The starting design, an 89-residue minibinder, lay with its fourth strand along a strand of its target, a Gfo/Idh/MocA-like oxidoreductase C-terminal domain-containing protein from Pleosporomycetidae. The structures and binding effects described here were computed, not measured, and may be mistaken.

Target sequence: MHHQLSVLVEGPGLTPTARSHWSFLLSTPPHHLGLLLNVVVLDHATLTYGFEARSGHPVTTTSSEGRVVIADIPANRYREVVEVVSREAAPRDGVDRCQDWILSALISLEAEELVPAGTAALVSEMVGETAASVAARPGERWIPSGPG

Starting binder sequence: MSLFEKVKKLDKEGKLKVEVKDENGEDLTGRVKLKYDKEFDALDVVYINDKGQIWIDNLSPDDENFLNDEDGVLEVEIGGDTLFIEIIQ

Structure prediction before any mutation:
């Protein structure tokens, strides 16, 4: 049994002040529910985030633009992925946002060989980009959301 | 009535109350909320661990968590912890 790690992209991200929201989704294809690993804003004034995990999250939703497939995860490494991501400090410096946290977590996952070498470098090129730009990248990683 | 249906009914009536302990008997009641999720016909178990992280387990009616309804206690493994959630009438 293998799992899929993806970055779920919510919102079109058309302006620098309204970037898409990114979260991790751990799914088990073809099952339509997965584990969402996310940071949420706890305080907008200080731009402080907190970690939040949710099981039973739809893999495809009308609220998302789509997802970027990152890695195939063997069943015996699934718990390690969750542990590494949950330990990655949520943003609280007033500057970093969810996309920065995703990149930071991917650097940590790559260091543990839980995702392929080069994963963090690839995703770093997507930070701040529109969802359309992310979706248009070569490499066949993008899975669009279905119709709502 | 199954434990799931009991919890769903109590939540709809605004009467759902729980007492929660971990496997060592520590009282965690204030860190746990049960809520019926109408969208998925499921129960959300919302747990805030000692680091302030929020872990949500969305349990369907068919989950094994609801098979032991004789005690009125829901056992959930969430966020690396085991919770025993007693439904209070």
């Amino acid at each position: 049994m293998h799992h899929q790690l993806s970055v779920l992209v919510e919102g079109p991200g058309l302006t620098p002040t309204a970037r898409s929201h990114w979260s991790f989704l751990l799914s088990t294809p073809p099952h339509h529910l997965g584990l969402l690993l996310n940071v949420v804003v706890l305080d907008h004034a200080t731009l402080t985030y907190g970690f939040e995990a949710r099981s039973g999250h739809p893999v495809t939703t009308t609220s998302s633009e789509g997802r970027v497939v990152i890695a195939d995860i063997p069943a015996n490494r699934y718990r390690e992925v969750v542990e590494v991501v949950s330990r990655e400090a949520a943003p609280r410096d007033g500057v970093d946002r969810c996309q920065d946290w995703i990149l930071s977590a991917l650097i940590s996952l790559e260091a543990e060989e839980l995702v392929p070498a080069g994963t963090a470098a690839l995703v770093s090129e997507m930070v701040g980009e529109t969802a359309a730009s992310v979706a248009a990248r070569p490499g066949e990683r993008w899975i669009p959301s279905g119709p709502g | 009535m199954s434990l799931f249906e009991k919890v769903k009914k109590l939540d709809k009536e605004g009467k759902l109350k729980v007492e929660v302990k971990d496997e060592n008997g520590e009282d965690l009641t204030g860190r746990v909320k049960l809520k019926y999720d109408k969208e998925f016909d499921a129960l959300d178990v919302v747990y805030i661990n000692d680091k302030g992280q929020i872990w949500i387990d969305n349990l369907s009616p068919d989950d094994e968590n609801f098979l032991n309804d004789e005690d009125g206690v829901l056992e959930v493994e969430i966020g690396g912890d085991t919770l025993f959630i007693e439904i209070i009438q």

Binder I54 and I56 paired backbone to backbone with target F51, A53 and S55, and binder D57 and N58 added hydrogen bonds to S55. Binder W55 rested against target F51 and A53 and reached V82 and S86 on a helix, with Q53 alongside. From neighboring strands, binder D37 and D44 formed salt bridges with target R54, while F40, in a binder loop, met target P58.

The first mutant carried I56Y. Binder I56 lay against target E52 and R54, its backbone bonded to A53 and S55. The calculation strongly disfavored the replacement, and no reliable binding arrangement emerged. Tyrosine may have been too bulky for this spot, or less suited than the β-branched isoleucine to holding the paired strand in shape.

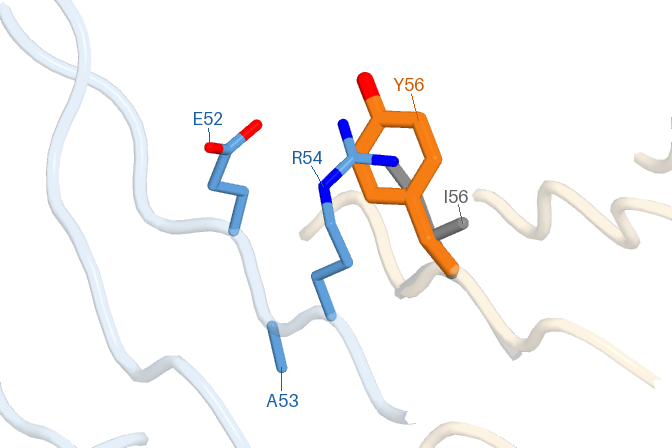
Binder I56Y beside target E52, A53 and R54, with the old side chain gray, the new one orange and target residues blue. Only one of the repeated predictions is pictured each time, with dashes for its possible hydrogen bonds; only those that persist from model to model count as bonds in the text.

I54R, W55I and I56W were made together. These consecutive binder residues had supplied the strand pairing and side-chain contacts with target F51, E52, A53, R54, V82 and S86. Predicted affinity was far lower, and the mutant could not be placed with confidence. Loss of the broad tryptophan surface, added charge and added bulk were all possible causes, but could not be separated.

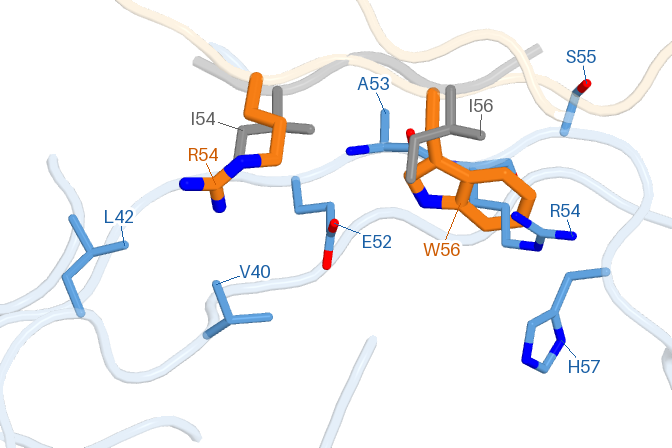
I56W and I54R, with the mutant laid onto the earlier design's pose, near target V40, L42, E52 to S55 and H57.

Another mutant combined F40V, Q53M and I56T. Binder F40 had touched target P58, Q53 had met F51 and the backbone of S86, and I56 had lain against E52 and R54. The result was far inferior by the score, with no dependable pose. The replacements reduced nonpolar surface at two positions and removed a hydrogen-bonding amide at the third; any of these might have mattered.

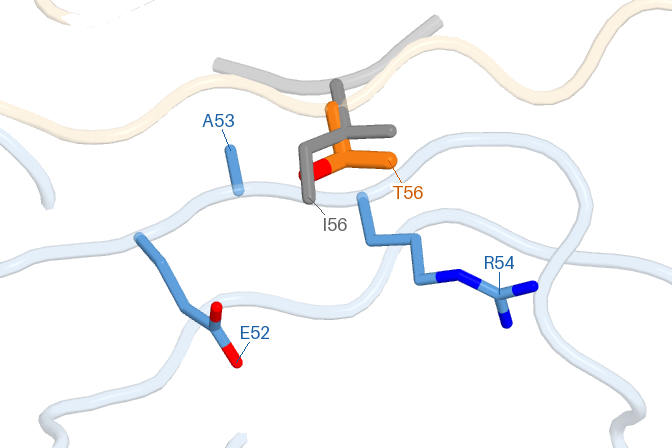
I56T beside target E52, A53 and R54.

Q53I altered only the binder glutamine that leaned on target F51 and hydrogen-bonded to the backbone of S86. The modelled interface deteriorated sharply, leaving the binder's placement uncertain. Isoleucine offered nonpolar surface for the phenylalanine but no polar tip, which suggested that the link to the target helix was important.

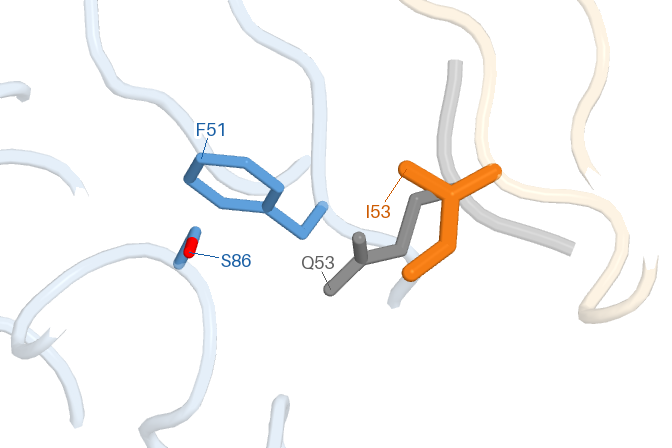
Q53I beside target F51 and S86.

Q53R put a long, positive side chain at the same binder position, between target F51 and S86. This too was heavily disfavored by the calculation, and no trustworthy pose was found. Arginine can donate hydrogen bonds, so that ability alone appeared insufficient. Its reach may have been wrong, or its charge unwelcome near target R87.

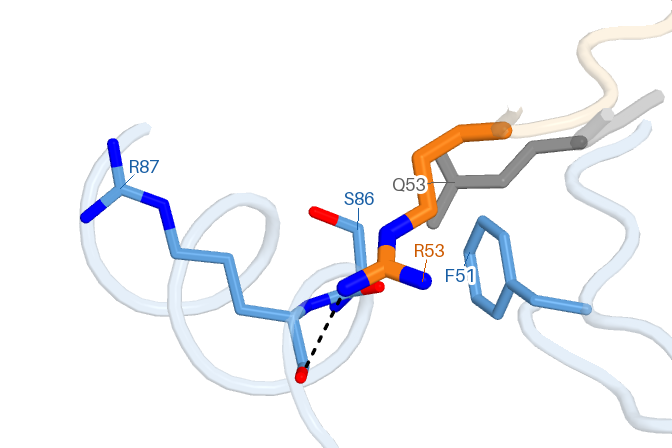
Q53R near target F51, S86 and R87.

On the binder's second strand, D37Y replaced an aspartate that was salt-bridged to target R54. Predicted affinity was essentially unchanged. The tyrosine found no lasting partner, and binder F40 lost its contact with target P58. This salt bridge seemed dispensable, perhaps because binder D44 remained to pair with the arginine. The starting design stayed the best design so far.

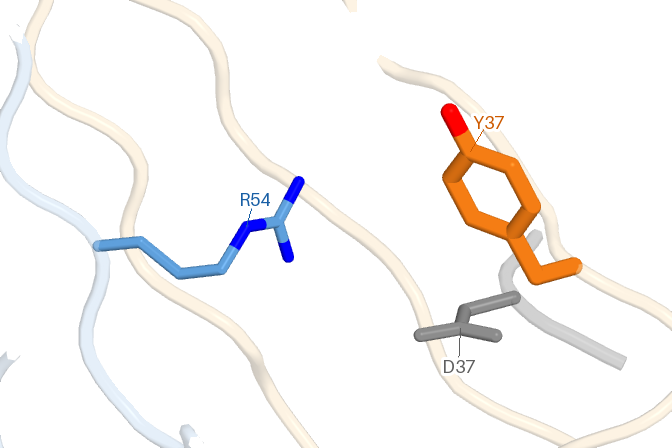
D37Y beside target R54.

N58A shortened a residue on the binder's fourth strand whose only contact had been a hydrogen bond to the backbone of target S55. The modelled interface improved, and the mutant became the best design so far. Alanine nestled against target R54 and G56 and bonded to S55 backbone to backbone. Binder F40 gained contacts with target R54 and H57, and binder E39 hydrogen-bonded to target S63. The small methyl group probably let the strand and the nearby loop settle closer.

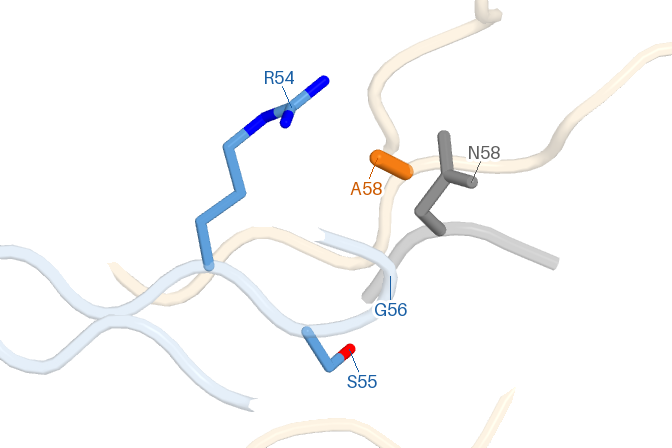
N58A beside target R54, S55 and G56.

With A58 carried forward, D44A removed the carboxylate through which the binder's third strand paired with target R54. Predicted affinity fell steeply. Alanine made no persistent contact, and binder E39 and F40 lost target S63 and H57, respectively. An added backbone bond from binder A58 to target S55 did not compensate, nor did the separation of binder K51 from the like-charged target R87. The two aspartates were apparently unequal, with D44 the more important partner for the arginine.

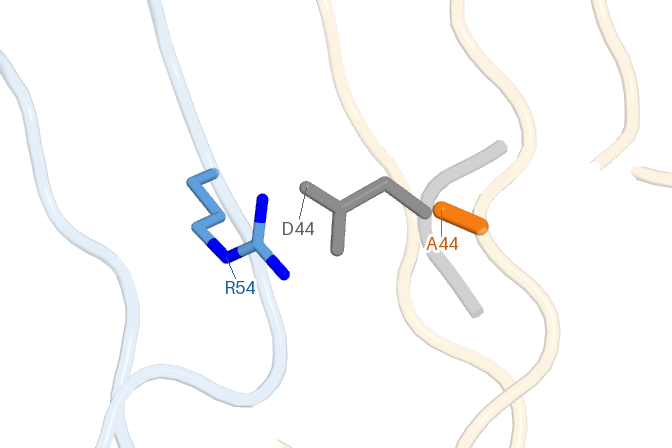
D44A beside target R54.

Q53E exchanged the binder's amide for a carboxylate of nearly the same shape, at the position touching target F51 and the S86 backbone. The mutant was inferior by the score. Glutamate still lay against F51, but the bond to S86 disappeared, as did that between binder E39 and target S63. A charged carboxylate cannot donate a hydrogen to a backbone carbonyl. Taken with the isoleucine and arginine results, this pointed to a need for a neutral donor of glutamine's length.

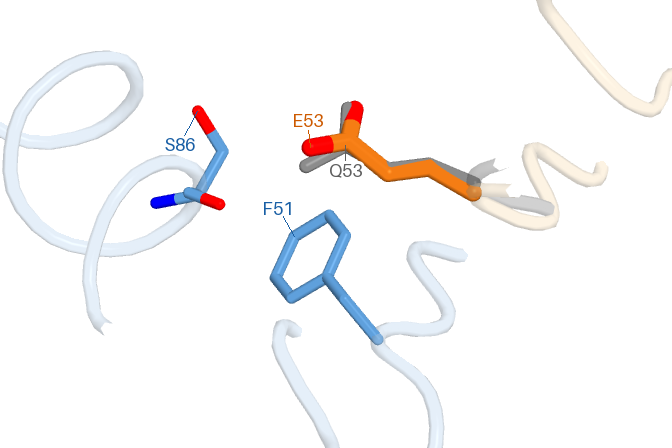
Q53E beside target F51 and S86.

In I54M, the residue replaced was a binder isoleucine that touched target E52 and paired with the backbones of F51 and A53. The calculation disfavored the change. Methionine kept the E52 contact and the A53 bond but lost the bond to F51, and the contacts of binder E39 with target S63 and binder F40 with target H57 lapsed. An unbranched, flexible side chain may have held the strand less firmly in its extended form.

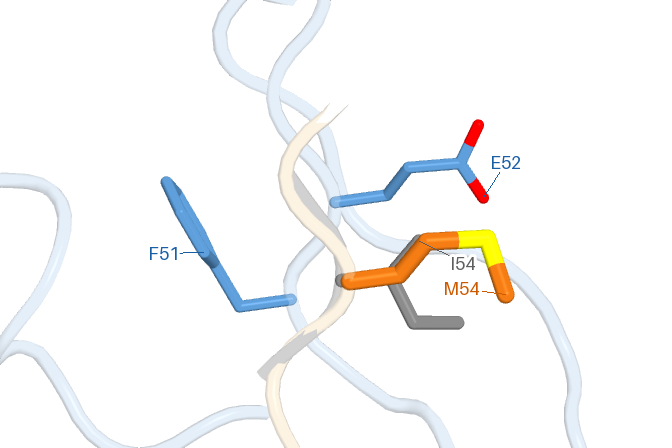
I54M beside target F51 and E52.

A58E introduced an acid where the binder's alanine sat against target R54 and G56 and paired with S55. The modelled interface deteriorated greatly. Glutamate retained a hydrogen bond to the S55 backbone but formed no salt bridge with R54. Binder D37 and F40 both lost that arginine, and E39 lost target S63. As with the original asparagine, a larger polar side chain seemed to prevent the close approach that alanine allowed.

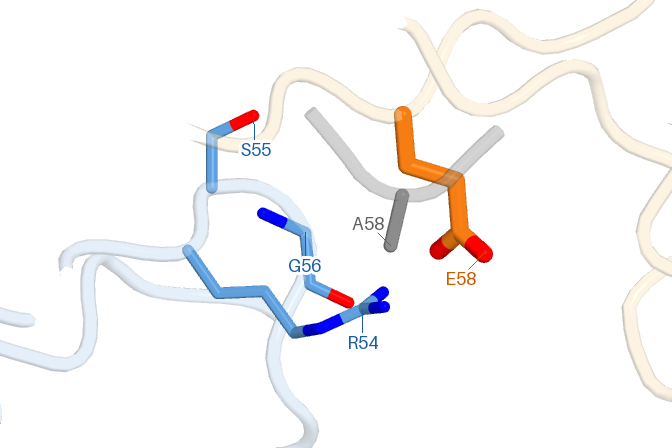
A58E beside target R54, S55 and G56.

K15R exchanged one positive residue for another in a binder loop that had no regular contact with the target. The calculation showed no clear preference. Arginine also stayed clear of the target, as might be expected of a conservative replacement outside the interface, and it was not retained.

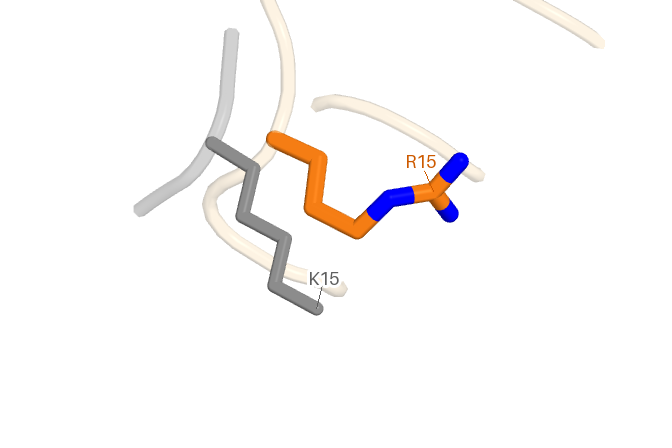
K15R, with no target residue close enough to be drawn.

E39Y replaced the binder loop glutamate that hydrogen-bonded to target S63. Predicted affinity was lower. Tyrosine only grazed target T62 and S63, and the neighboring binder F40 lost its contact with target H57. The ring seemed to find no surface to settle on and may have disturbed the loop.

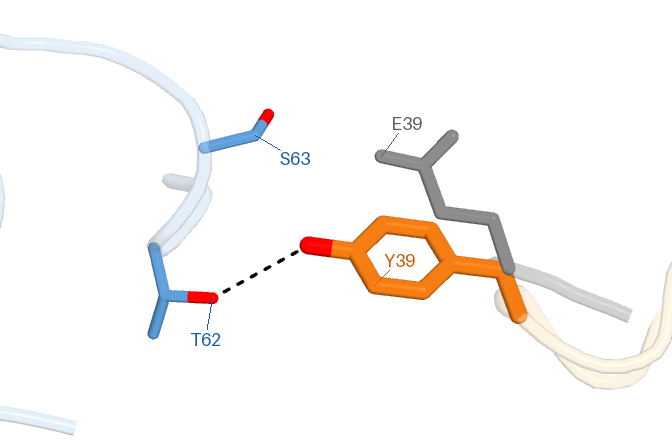
E39Y beside target T62 and S63.

F4Y, P61A and L74I changed the binder's first helix, a loop and the fifth strand, all at positions without a sustained target contact. By the score, the mutant was level with the best design so far, and it was not carried forward. None of the new residues engaged the target. The bond from binder E39 to target S63 vanished at no evident cost, suggesting that its loss alone did not explain the earlier setbacks.

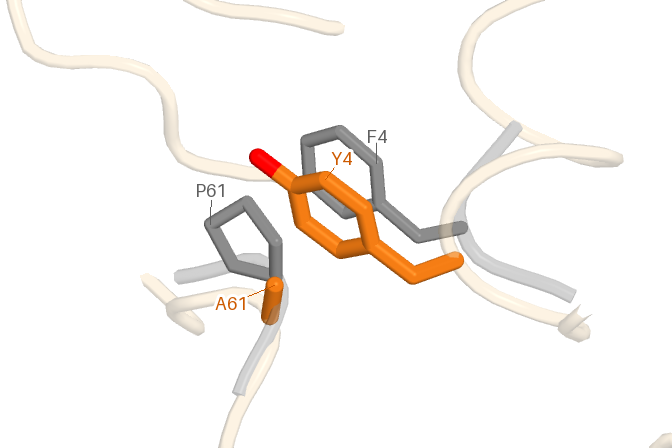
F4Y and P61A, with no target residue close enough to be drawn.

F40A, D44G and I56F came as a set. Binder F40 had spread across target R54, H57, P58 and T61, D44 had paired with R54, and I56 had touched E52 and R54 from within the paired strand. The mutant was strongly disfavored by the calculation and had no well-defined placement. All three replacements altered the surroundings of target R54. The earlier D44A result suggested that losing the carboxylate could account for much of the damage, although the individual shares were unknown.

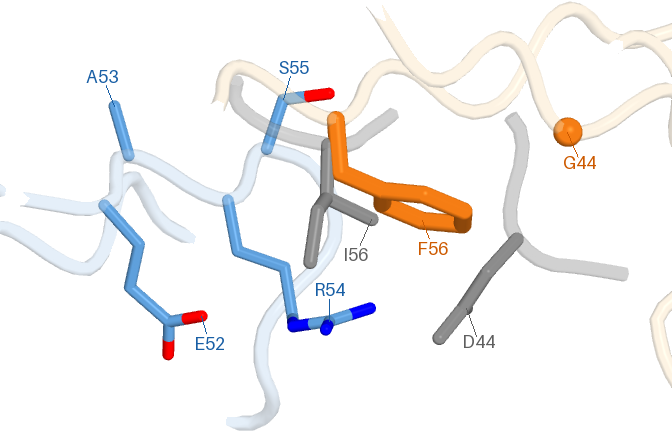
I56F and D44G near target E52, A53, R54 and S55.

D81M put a nonpolar side chain in place of an aspartate on the binder's sixth strand, which made no consistent contact with the target. The mutant was superior by the score and became the best design so far, now carrying both A58 and M81. Methionine did not engage the target either, so the contacts offered no explanation for the gain.

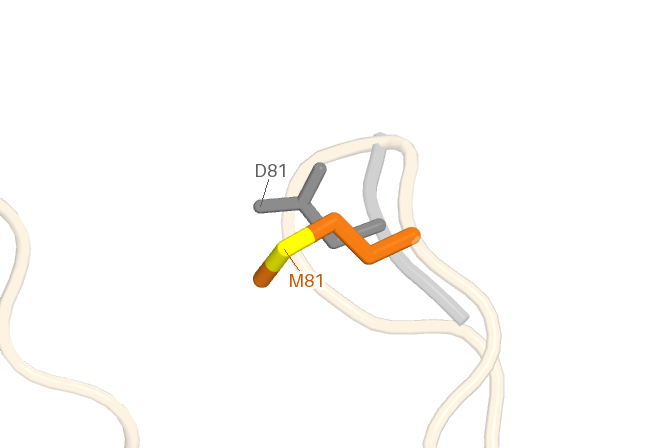
D81M, with no target residue close enough to be drawn.

A42T, S60Y and L74I were then added together. Binder A42, on the third strand, had only brushed target R54, while S60 in a loop and L74 on the fifth strand had no stable target contacts. Predicted affinity was higher, and all three were kept. T42 hydrogen-bonded to target R54, and Y60 lay against target L33 and G56 while bonding to the G56 backbone; I74 remained apart. Binder D37 and A58 lost their contacts with R54. The new hydroxyl groups and aromatic surface plausibly outweighed those losses, though no single replacement could be credited.

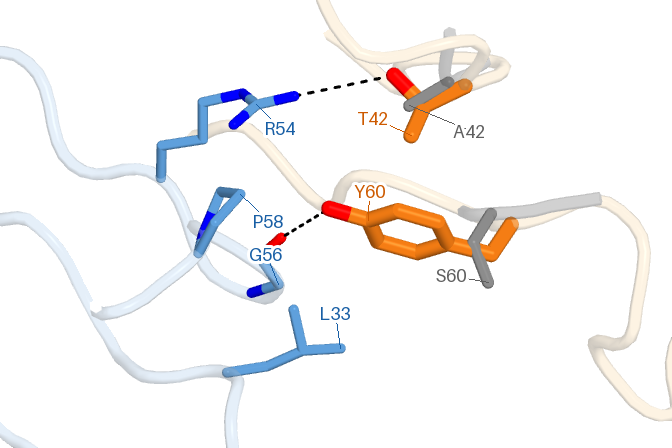
S60Y and A42T near target L33, R54, G56 and P58.

The best design overall thus carried A42T, N58A, S60Y, L74I and D81M. It was far superior to the start by the score, and its interface was modelled with confidence.

Final binder sequence: MSLFEKVKKLDKEGKLKVEVKDENGEDLTGRVKLKYDKEFDTLDVVYINDKGQIWIDALYPDDENFLNDEDGVIEVEIGGMTLFIEIIQ

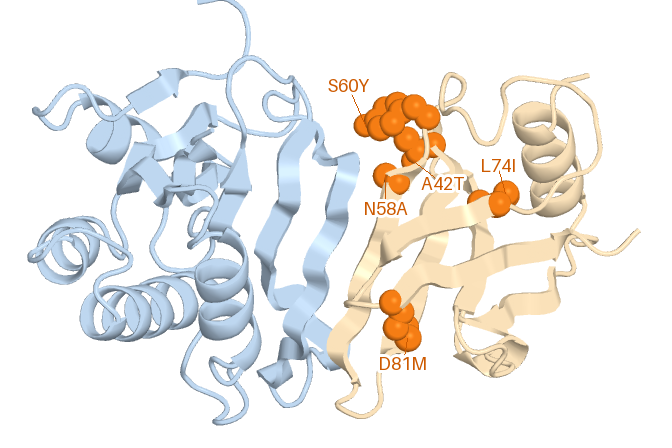
The final complex, with the target pale blue, the binder pale orange and side chains that differ from the start shown as orange spheres.

For this target, the predictions favored a binder strand paired closely with the backbone from F51 to S55. On that strand they favored glutamine at 53, whose neutral amide reached the target S86 backbone, β-branched isoleucines at 54 and 56, and a small alanine at 58 beside target G56. Binder W55, covering target F51, A53, V82 and S86, and D57, bonded to target S55, persisted in the best design, though neither was tested alone.

Around target R54, the predictions favored the carboxylate of binder D44, whereas the D37 salt bridge was expendable. The preferred design also had an aromatic F40 against target R54, H57 and P58, a hydroxyl-bearing T42 at R54, and Y60 extending the interface to target L33 and G56, although these three were only ever changed in combination. The changes to avoid, on the computed evidence, were removal of the acid at binder position 44, a charged or purely nonpolar residue at 53, flexible methionine at 54, larger polar side chains at 58, and tyrosine at 39 or 56.